The target was a bacterial dolichyl-phosphate beta-glucosyltransferase.

Target sequence: MKQTPFLSVIIPAYNEEKRLPPALMRIAHFLRTQPYPAEVLVVENGSTDGTAQVVRHFCAQELRPEDPFTVQLLHSEKGKGNAVKTGVMAARGEYLLISDTDLAVPIEEVSKFLPPALPARNYGIAIASREIPGAVRHGEPVYRHVMGRVFNLLVRLLAVPGIQDTQCGFKCFSREAARQIFPLQRISGWGFDVELLYIALHHGIPIVEIPVNWHYGEDSRVSPIRDTINMLSELLEIRRNGRAGLYDRAPVPPVTDELPAA

Starting binder sequence: MSHKERVQAAANRLKRALRAEFERALRRLTRKSLRKIAEDGINVGKRLRELAANVDMVKRMFDEMLIAVDILLDSL

This is the structural model for those sequences.
């Protein structure tokens, strides 16, 4: 049995048979060079292509017995929020990274999100940011950046003040923060990202933005108009849930110490 | 002030803030694009036409976002 992981990499996947093989190879190459044990949890959520098969093939053909990490395929109900929650609930790492299959933020950026670069004591959630000083956007069309800024302002004004980029999918949680936040998650769709940040602010869990290298992908599955309307509806749902007290759950459970407790 | 008037005032403030950010971001990023096109000096006419088409598209997207805001606020 492998050591208890330091980092869990959670990858929600829906119809990603083409993106997963190169993504998993890059993640594996990165993790092989790290001084800590890790686990990768690929969570498919209702795929109709060969997504599950390519993960099983990777595990059979590319993993080595001496690898300091494991790769596991999980299944959830359809919805990115469902996939992430399933992965988080199964994860055993001290730090839980959510990463998309397109690696728009390269996996190597995770080192900025972990001790010693980011001290453990101030760490609830670290989120990738494309909007703060030090961030680099590679290849993004002007019109998408403009609308992204407008949408981020809308999210800030309605739900999560003080956060410049709420929409980047590369987010890392301490296990303690994840235990407090994810049981309160109610949104299964794309708006779950904002929900997690809203819950964190509601409970005073520290959120830090980390400037990253971000690579625009040609992803036609994102429809700006339809997705904006859907996310606005989910923003209002988040606010209703907050006003109804649905995020007023008990405080973080007693210490799960990621430092040597014994 | 009535409830309806308070909701409409909040909606107007939101829309003004969104429009100010849209115009600022569009202006800044358009200037950056124009500077890059001038510096590269390749396919200038084509790239200017593409930039203009993209600006027109994003203006339409923004207008549709404001309509969505109005629809949701009218439902309150």
């Amino acid at each position: 049995m492998k050591q208890t992981p330091f980092l869990s990499v959670i990858i929600p996947a829906y119809n990603e048979e083409k993106r997963l093989p190169p993504a998993l190879m890059r993640i594996a190459h990165f993790l092989r060079t790290q001084p800590y044990p890790a686990e990768v949890l690929v969570v498919e959520n209702g795929s109709t292509d060969g997504t599950a098969q390519v993960v099983r093939h990777f595990c059979a053909q590319e993993l080595r017995p001496e690898d300091p990490f494991t790769v596991q395929l999980l299944h959830s109900e359809k919805g990115k929020g469902n996939a992430v929650k399933t992965g988080v609930m199964a994860a055993r790492g001290e730090y839980l990274l959510i990463s998309d299959t397109d690696l728009a933020v390269p996996i190597e950026e995770v080192s900025k999100f972990l001790p010693p670069a980011l001290p453990a004591r101030n760490y609830g959630i670290a989120i990738a940011s494309r909007e703060i000083p030090g961030a680099v956007r590679h290849g993004e069309p002007v019109y998408r950046h403009v609308m992204g800024r407008v949408f981020n302002l809308l999210v800030r004004l309605l739900a999560v003040p003080g956060i410049q980029d709420t929409q980047c999918g590369f987010k890392c949680f301490s296990r303690e923060a994840a235990r407090q936040i994810f049981p309160l998650q109610r949104i299964s769709g794309w708006g779950f990202d904002v929900e997690l940040l809203y819950i964190a602010l509601h409970h005073g869990i520290p959120i830090v933005e980390i400037p990253v290298n971000w690579h625009y992908g040609e992803d036609s599955r994102v429809s700006p108009i339809r997705d904006t309307i859907n996310m606005l509806s989910e923003l209002l749902e988040i606010r209703r849930n907050g006003r109804a007290g649905l995020y007023d759950r008990a405080p973080v459970p007693p210490v799960t110490d990621e430092l040597p407790a014994a | 002030m009535s409830h309806k008037e308070r909701v409409q005032a909040a909606a107007n403030r939101l829309k003004r803030a969104l429009r100010a950010e849209f115009e600022r971001a569009l202006r800044r990023l358009t200037r950056k694009s124009l500077r890059k096109i001038a510096e590269d000096g390749i396919n200038v006419g084509k790239r200017l036409r593409e930039l203009a088409a993209n600006v027109d598209m994003v203006k339409r997207m923004f207008d549709e976002m404001l309509i969505a805001v109005d629809i949701l606020l009218d439902s309150l």

All structures and effects on binding described here were predicted by computation, not measured.

E21→D, in the binder's first helix, gave a large predicted loss against the starting design, which served as the initial reference. Glutamate had formed a salt bridge with target R149 and rested against target L153, whereas the mutant could not be placed reliably on the target. Aspartate keeps the charge but is one carbon shorter, which suggested that reach mattered here.

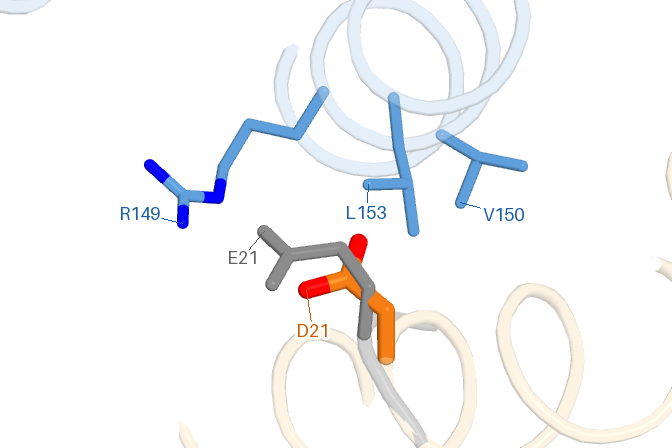
E21→D near target R149, V150 and L153, with the old side chain in gray, the new one in orange and target residues in blue. Here and below, any dashes link polar atoms that lie close in one sampled model; a bond that most other predictions lack is treated as absent in the text.

E21→Y left predicted affinity about unchanged. Tyrosine traded the salt bridge for a hydrogen bond to target R149 and lay against target V150 as well as L153. A negative charge was apparently dispensable if the side chain could span this surface. The reference kept E21.

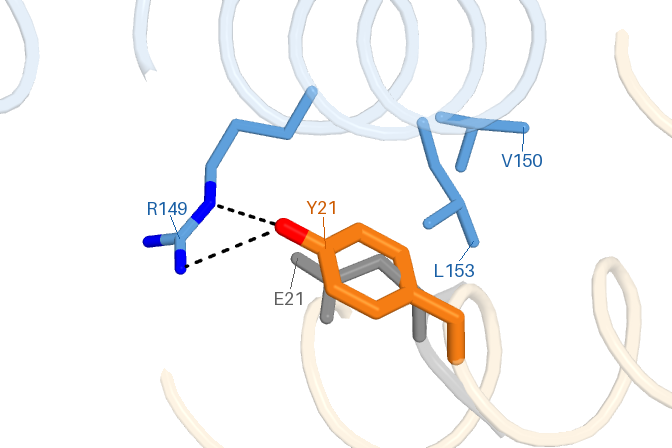
E21→Y beside target R149, V150 and L153.

With L18→I, also in the first helix, the binder was far less likely to bind, by the model. Leucine had contacted target L153 and L154, and no trustworthy complex emerged with isoleucine. Because the two are the same size, the likely difficulty was shape: isoleucine branches right next to the backbone.

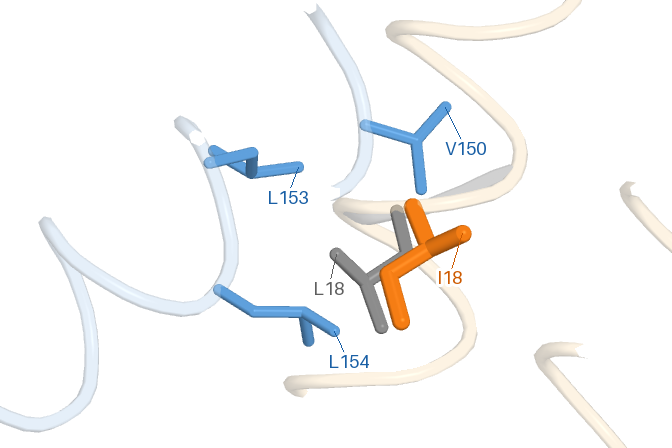
L18→I with target V150, L153 and L154.

V69→F, in the second helix, was expected to reduce affinity. Valine had only grazed target L232, and with phenylalanine the binder's placement became uncertain. The ring may have been too bulky, since a light contact need not mean there is room to fill.

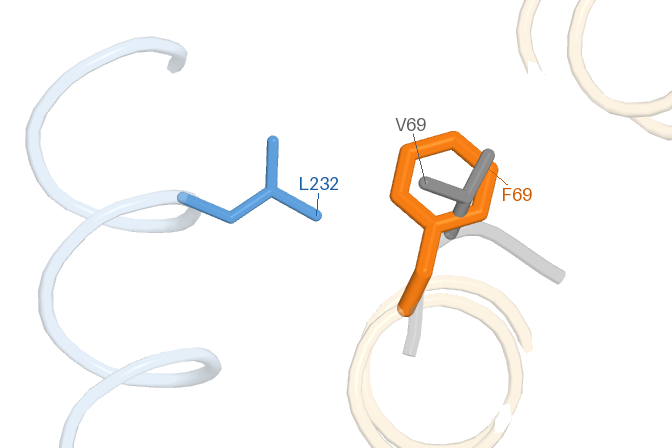
V69→F next to target L232.

A predicted loss also followed E64→Q in the second helix. Both side chains leaned on target I225, so the contacts did not explain the difference, although the mutation did remove a negative charge.

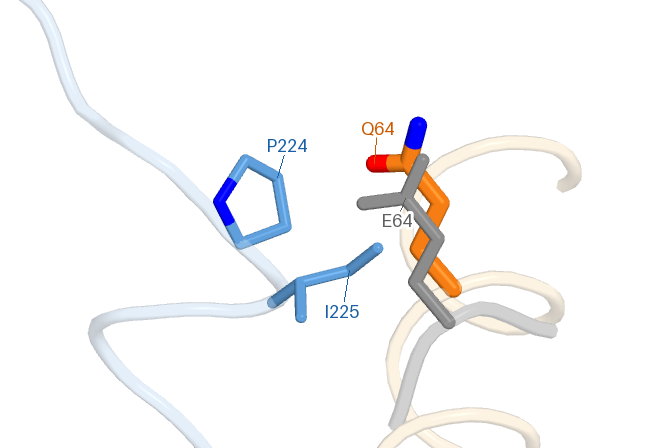
E64→Q near target P224 and I225.

The L18→V mutant was less likely to bind, by the model. Valine still reached target L153 and L154, while binder I71 gained a contact with target I229 and binder A25 lost one with target R149. Valine shares isoleucine's early branch, which may have suited this helical site poorly, though that did not explain why isoleucine fared worse.

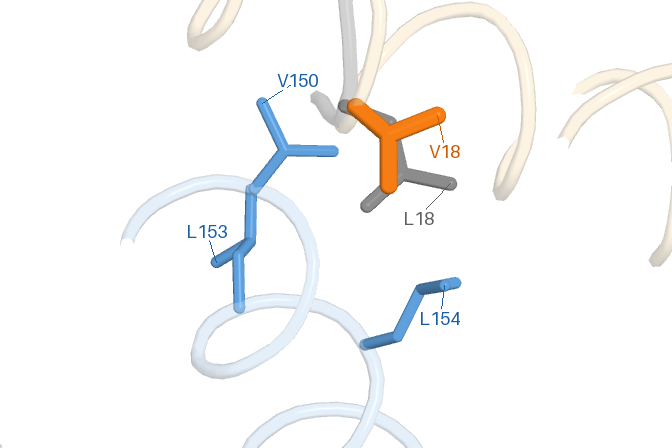
L18→V with target V150, L153 and L154.

E64→M + M65→L produced a large predicted loss. In the reference, E64 touched target I225, and M65 extended from the second helix among target M147, V150, F151 and T228. The mutant had no dependable bound arrangement. Leucine perhaps could not follow flexible methionine into that cluster, but neither mutation was tested alone.

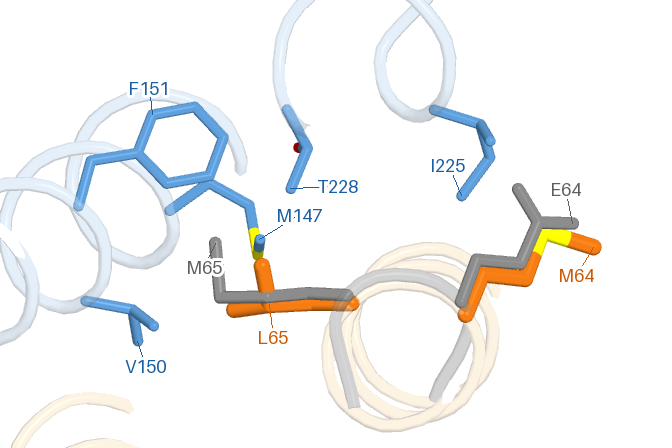
E64→M + M65→L among target M147, V150, F151, I225 and T228.

L72→V, late in the second helix, was expected to enhance affinity greatly, and this mutant became the reference. Leucine had contacted target L232 and L236, whereas valine met I229 and L232. Binder E64, A68 and I71 also picked up contacts with target P224, I225 and I229, respectively. The shorter hydrophobic side chain probably let the helix settle more snugly along the target.

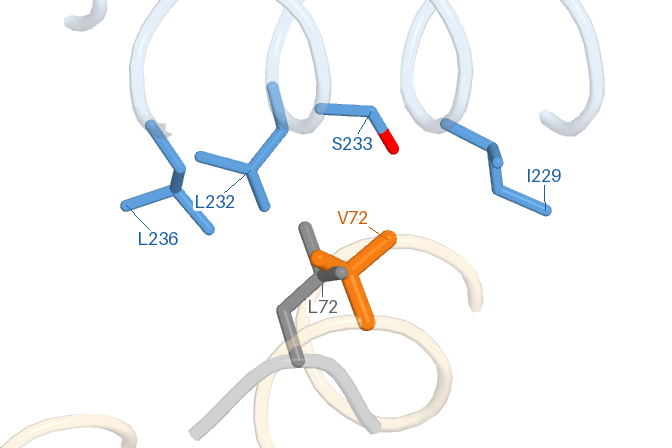
L72→V with target I229, L232, S233 and L236.

A25→G + A68→G brought a predicted gain, and both mutations were carried forward. A25 in the first helix had touched target V146 and R149, and A68 in the second had touched target I225 and T228. The glycines hardly met the target, yet binder S33 gained a hydrogen bond to target Y143, and binder V69 and L73 engaged target L232. Binder L29 and V58 lost contact with target H145 and V146, respectively. Glycine usually destabilizes helices, but removing the methyl groups may have allowed a better fit. The two mutations' contributions could not be separated.

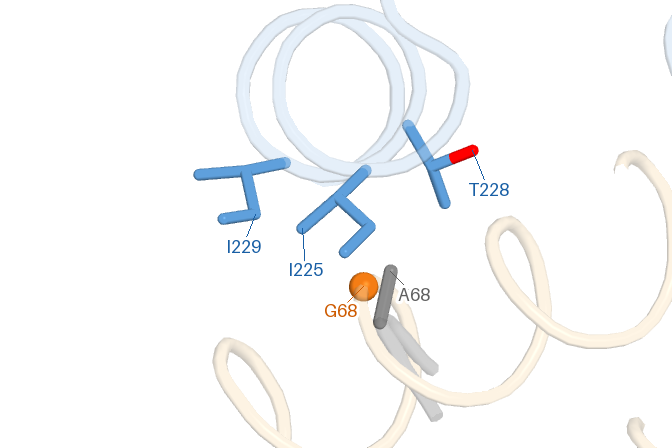
A68→G near target I225, T228 and I229.

M61→L, in the second helix, made binding less likely, by the model. Leucine retained methionine's contacts with target M147 and P224, but the hydrogen bond from binder S33 to target Y143 disappeared. The branched side chain may have shifted how the binder sat.

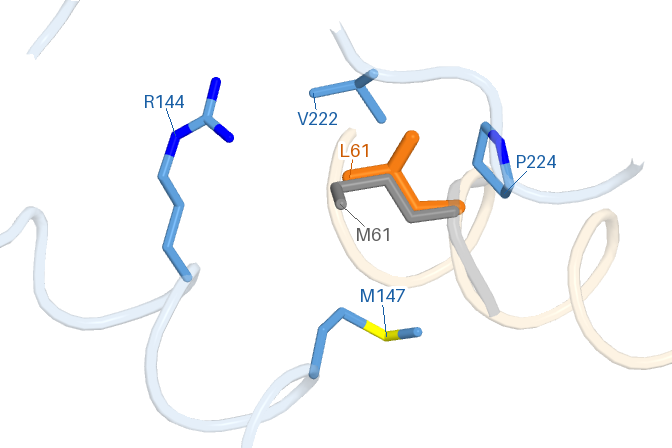
M61→L with target R144, M147, V222 and P224.

For V58→A, in the same helix, the result was a predicted gain, and the mutation joined the reference. Valine had contacted target Y143 and M147, while alanine kept only Y143. Binder N54 gained a hydrogen bond to the backbone of target V142 as binder S33 lost its bond to Y143. Binder L26 and L29 also shifted from target Y143 and V142 to V146 and H145. Less bulk plausibly let N54 approach the target's backbone.

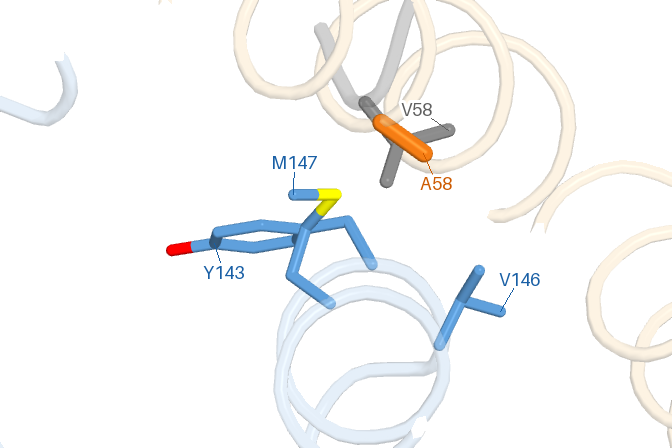
V58→A beside target Y143, V146 and M147.

I67→Y + G68→D, both in the second helix, was expected to reduce affinity. Isoleucine had rested on target I225, but tyrosine found no lasting partner. Aspartate pressed against target T228 and I229, and binder E64 and L73 lost their target contacts. A charge on this largely nonpolar surface may have been costly, as may the loss of isoleucine; the pair did not show which mattered more.

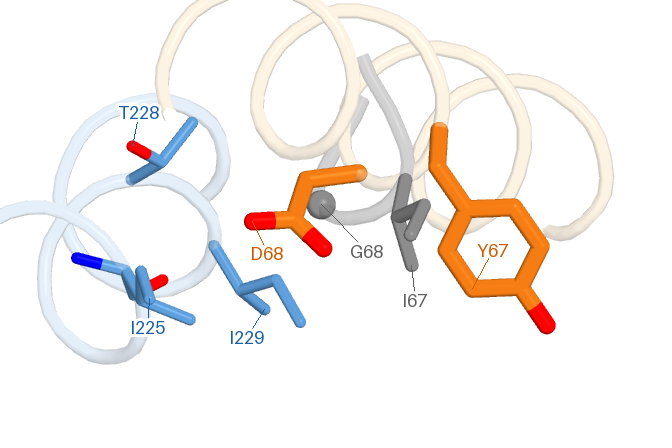
I67→Y + G68→D near target I225, T228 and I229.

L73→A, near the binder's C-terminus, made little difference to predicted affinity and was not kept. Alanine gave up leucine's contact with target L232, which apparently contributed little, perhaps because binder V69 and V72 also covered that residue.

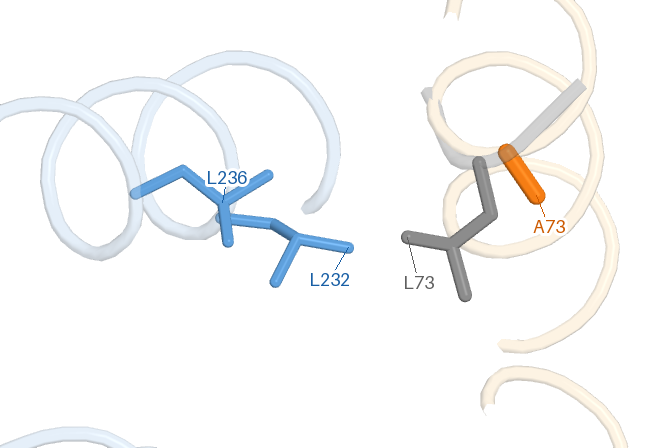
L73→A with target L232 and L236.

Neither a gain nor a loss was predicted for L29→V in the first helix, so the reference stood. Valine preserved the contacts with target H145 and V146 and added V142, while binder N54 stopped packing against target Y143. Unlike position 18, this site seemed to tolerate early branching.

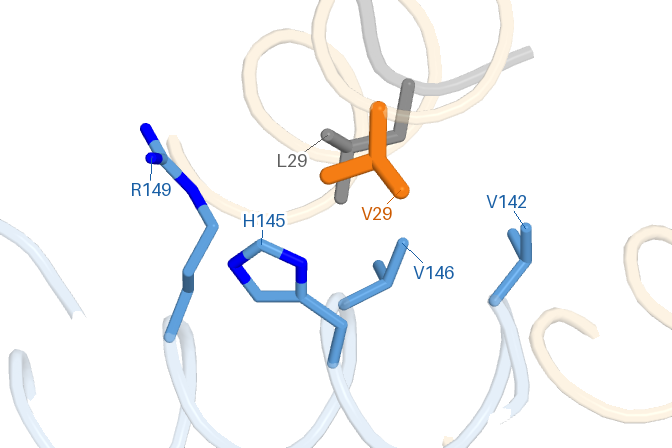
L29→V among target V142, H145, V146 and R149.

The I42→K mutant was about as likely to bind as the reference, by the model, and was not adopted. Neither residue made a persistent target contact from this binder loop, which probably explained why the added charge mattered so little.

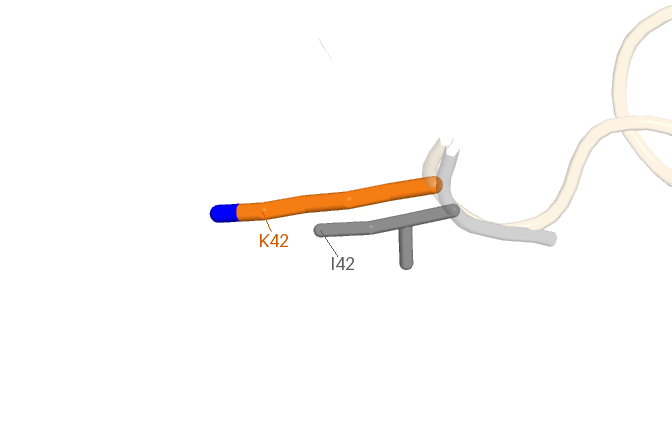
I42→K, with no target residue close enough to be drawn.

E21→F + L73→V left expected affinity essentially level, and the reference stayed the same. Phenylalanine lost the salt bridge but still covered target R149, V150 and L153. Valine at 73 no longer held target L232, and binder L18 lost contact with target V150. This agreed with the earlier single mutants, in which position 21 accepted a ring and position 73 a smaller side chain.

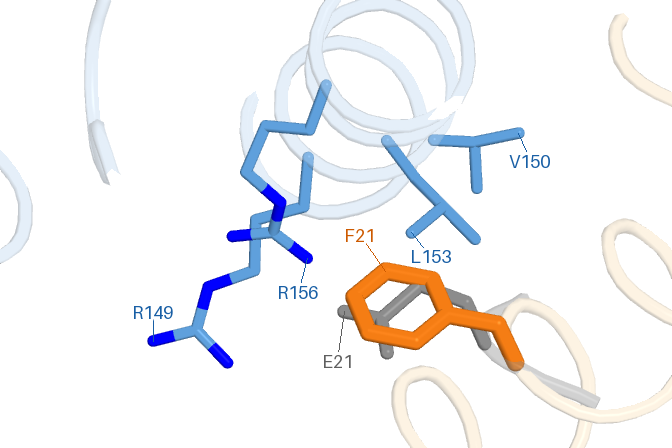
E21→F beside target R149, V150, L153 and R156.

The best design overall carried A25→G + V58→A + A68→G + L72→V, a large predicted gain over the start, and its interface was modelled with confidence.

Final binder sequence: MSHKERVQAAANRLKRALRAEFERGLRRLTRKSLRKIAEDGINVGKRLRELAANVDMAKRMFDEMLIGVDIVLDSL

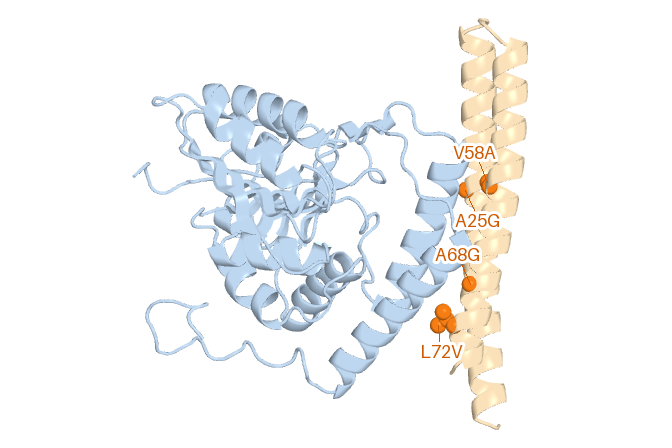
The whole final complex, with the target in pale blue, the binder in pale orange and side chains that differ from the start as orange spheres.

For this target, the predictions favored two binder helices laid across a mostly hydrophobic, helical surface. On the first helix, position 18 did best with leucine, set against target V150, L153 and L154, while the unvaried F22 covered target V146, M147 and V150. Position 21 called for enough reach to span target R149 and L153, whether from glutamate or an aromatic ring. On the second helix, the favored design kept glutamate at 64 and flexible methionines at 61 and 65 around target M147, although M65 was never changed alone. Binder N54 added hydrogen bonds to the backbone of target V142 and Y143.

Around that core, the predictions preferred smaller side chains: valine at 72 above all, alanine at 58, and glycines at 25 and 68 as a pair. Positions 29, 42 and 73 tolerated the substitutions tried. The changes to avoid, by the model, were aspartate at 21, early branching at 18, leucine at 61, glutamine at 64, phenylalanine at 69, and the combinations E64→M + M65→L and I67→Y + G68→D.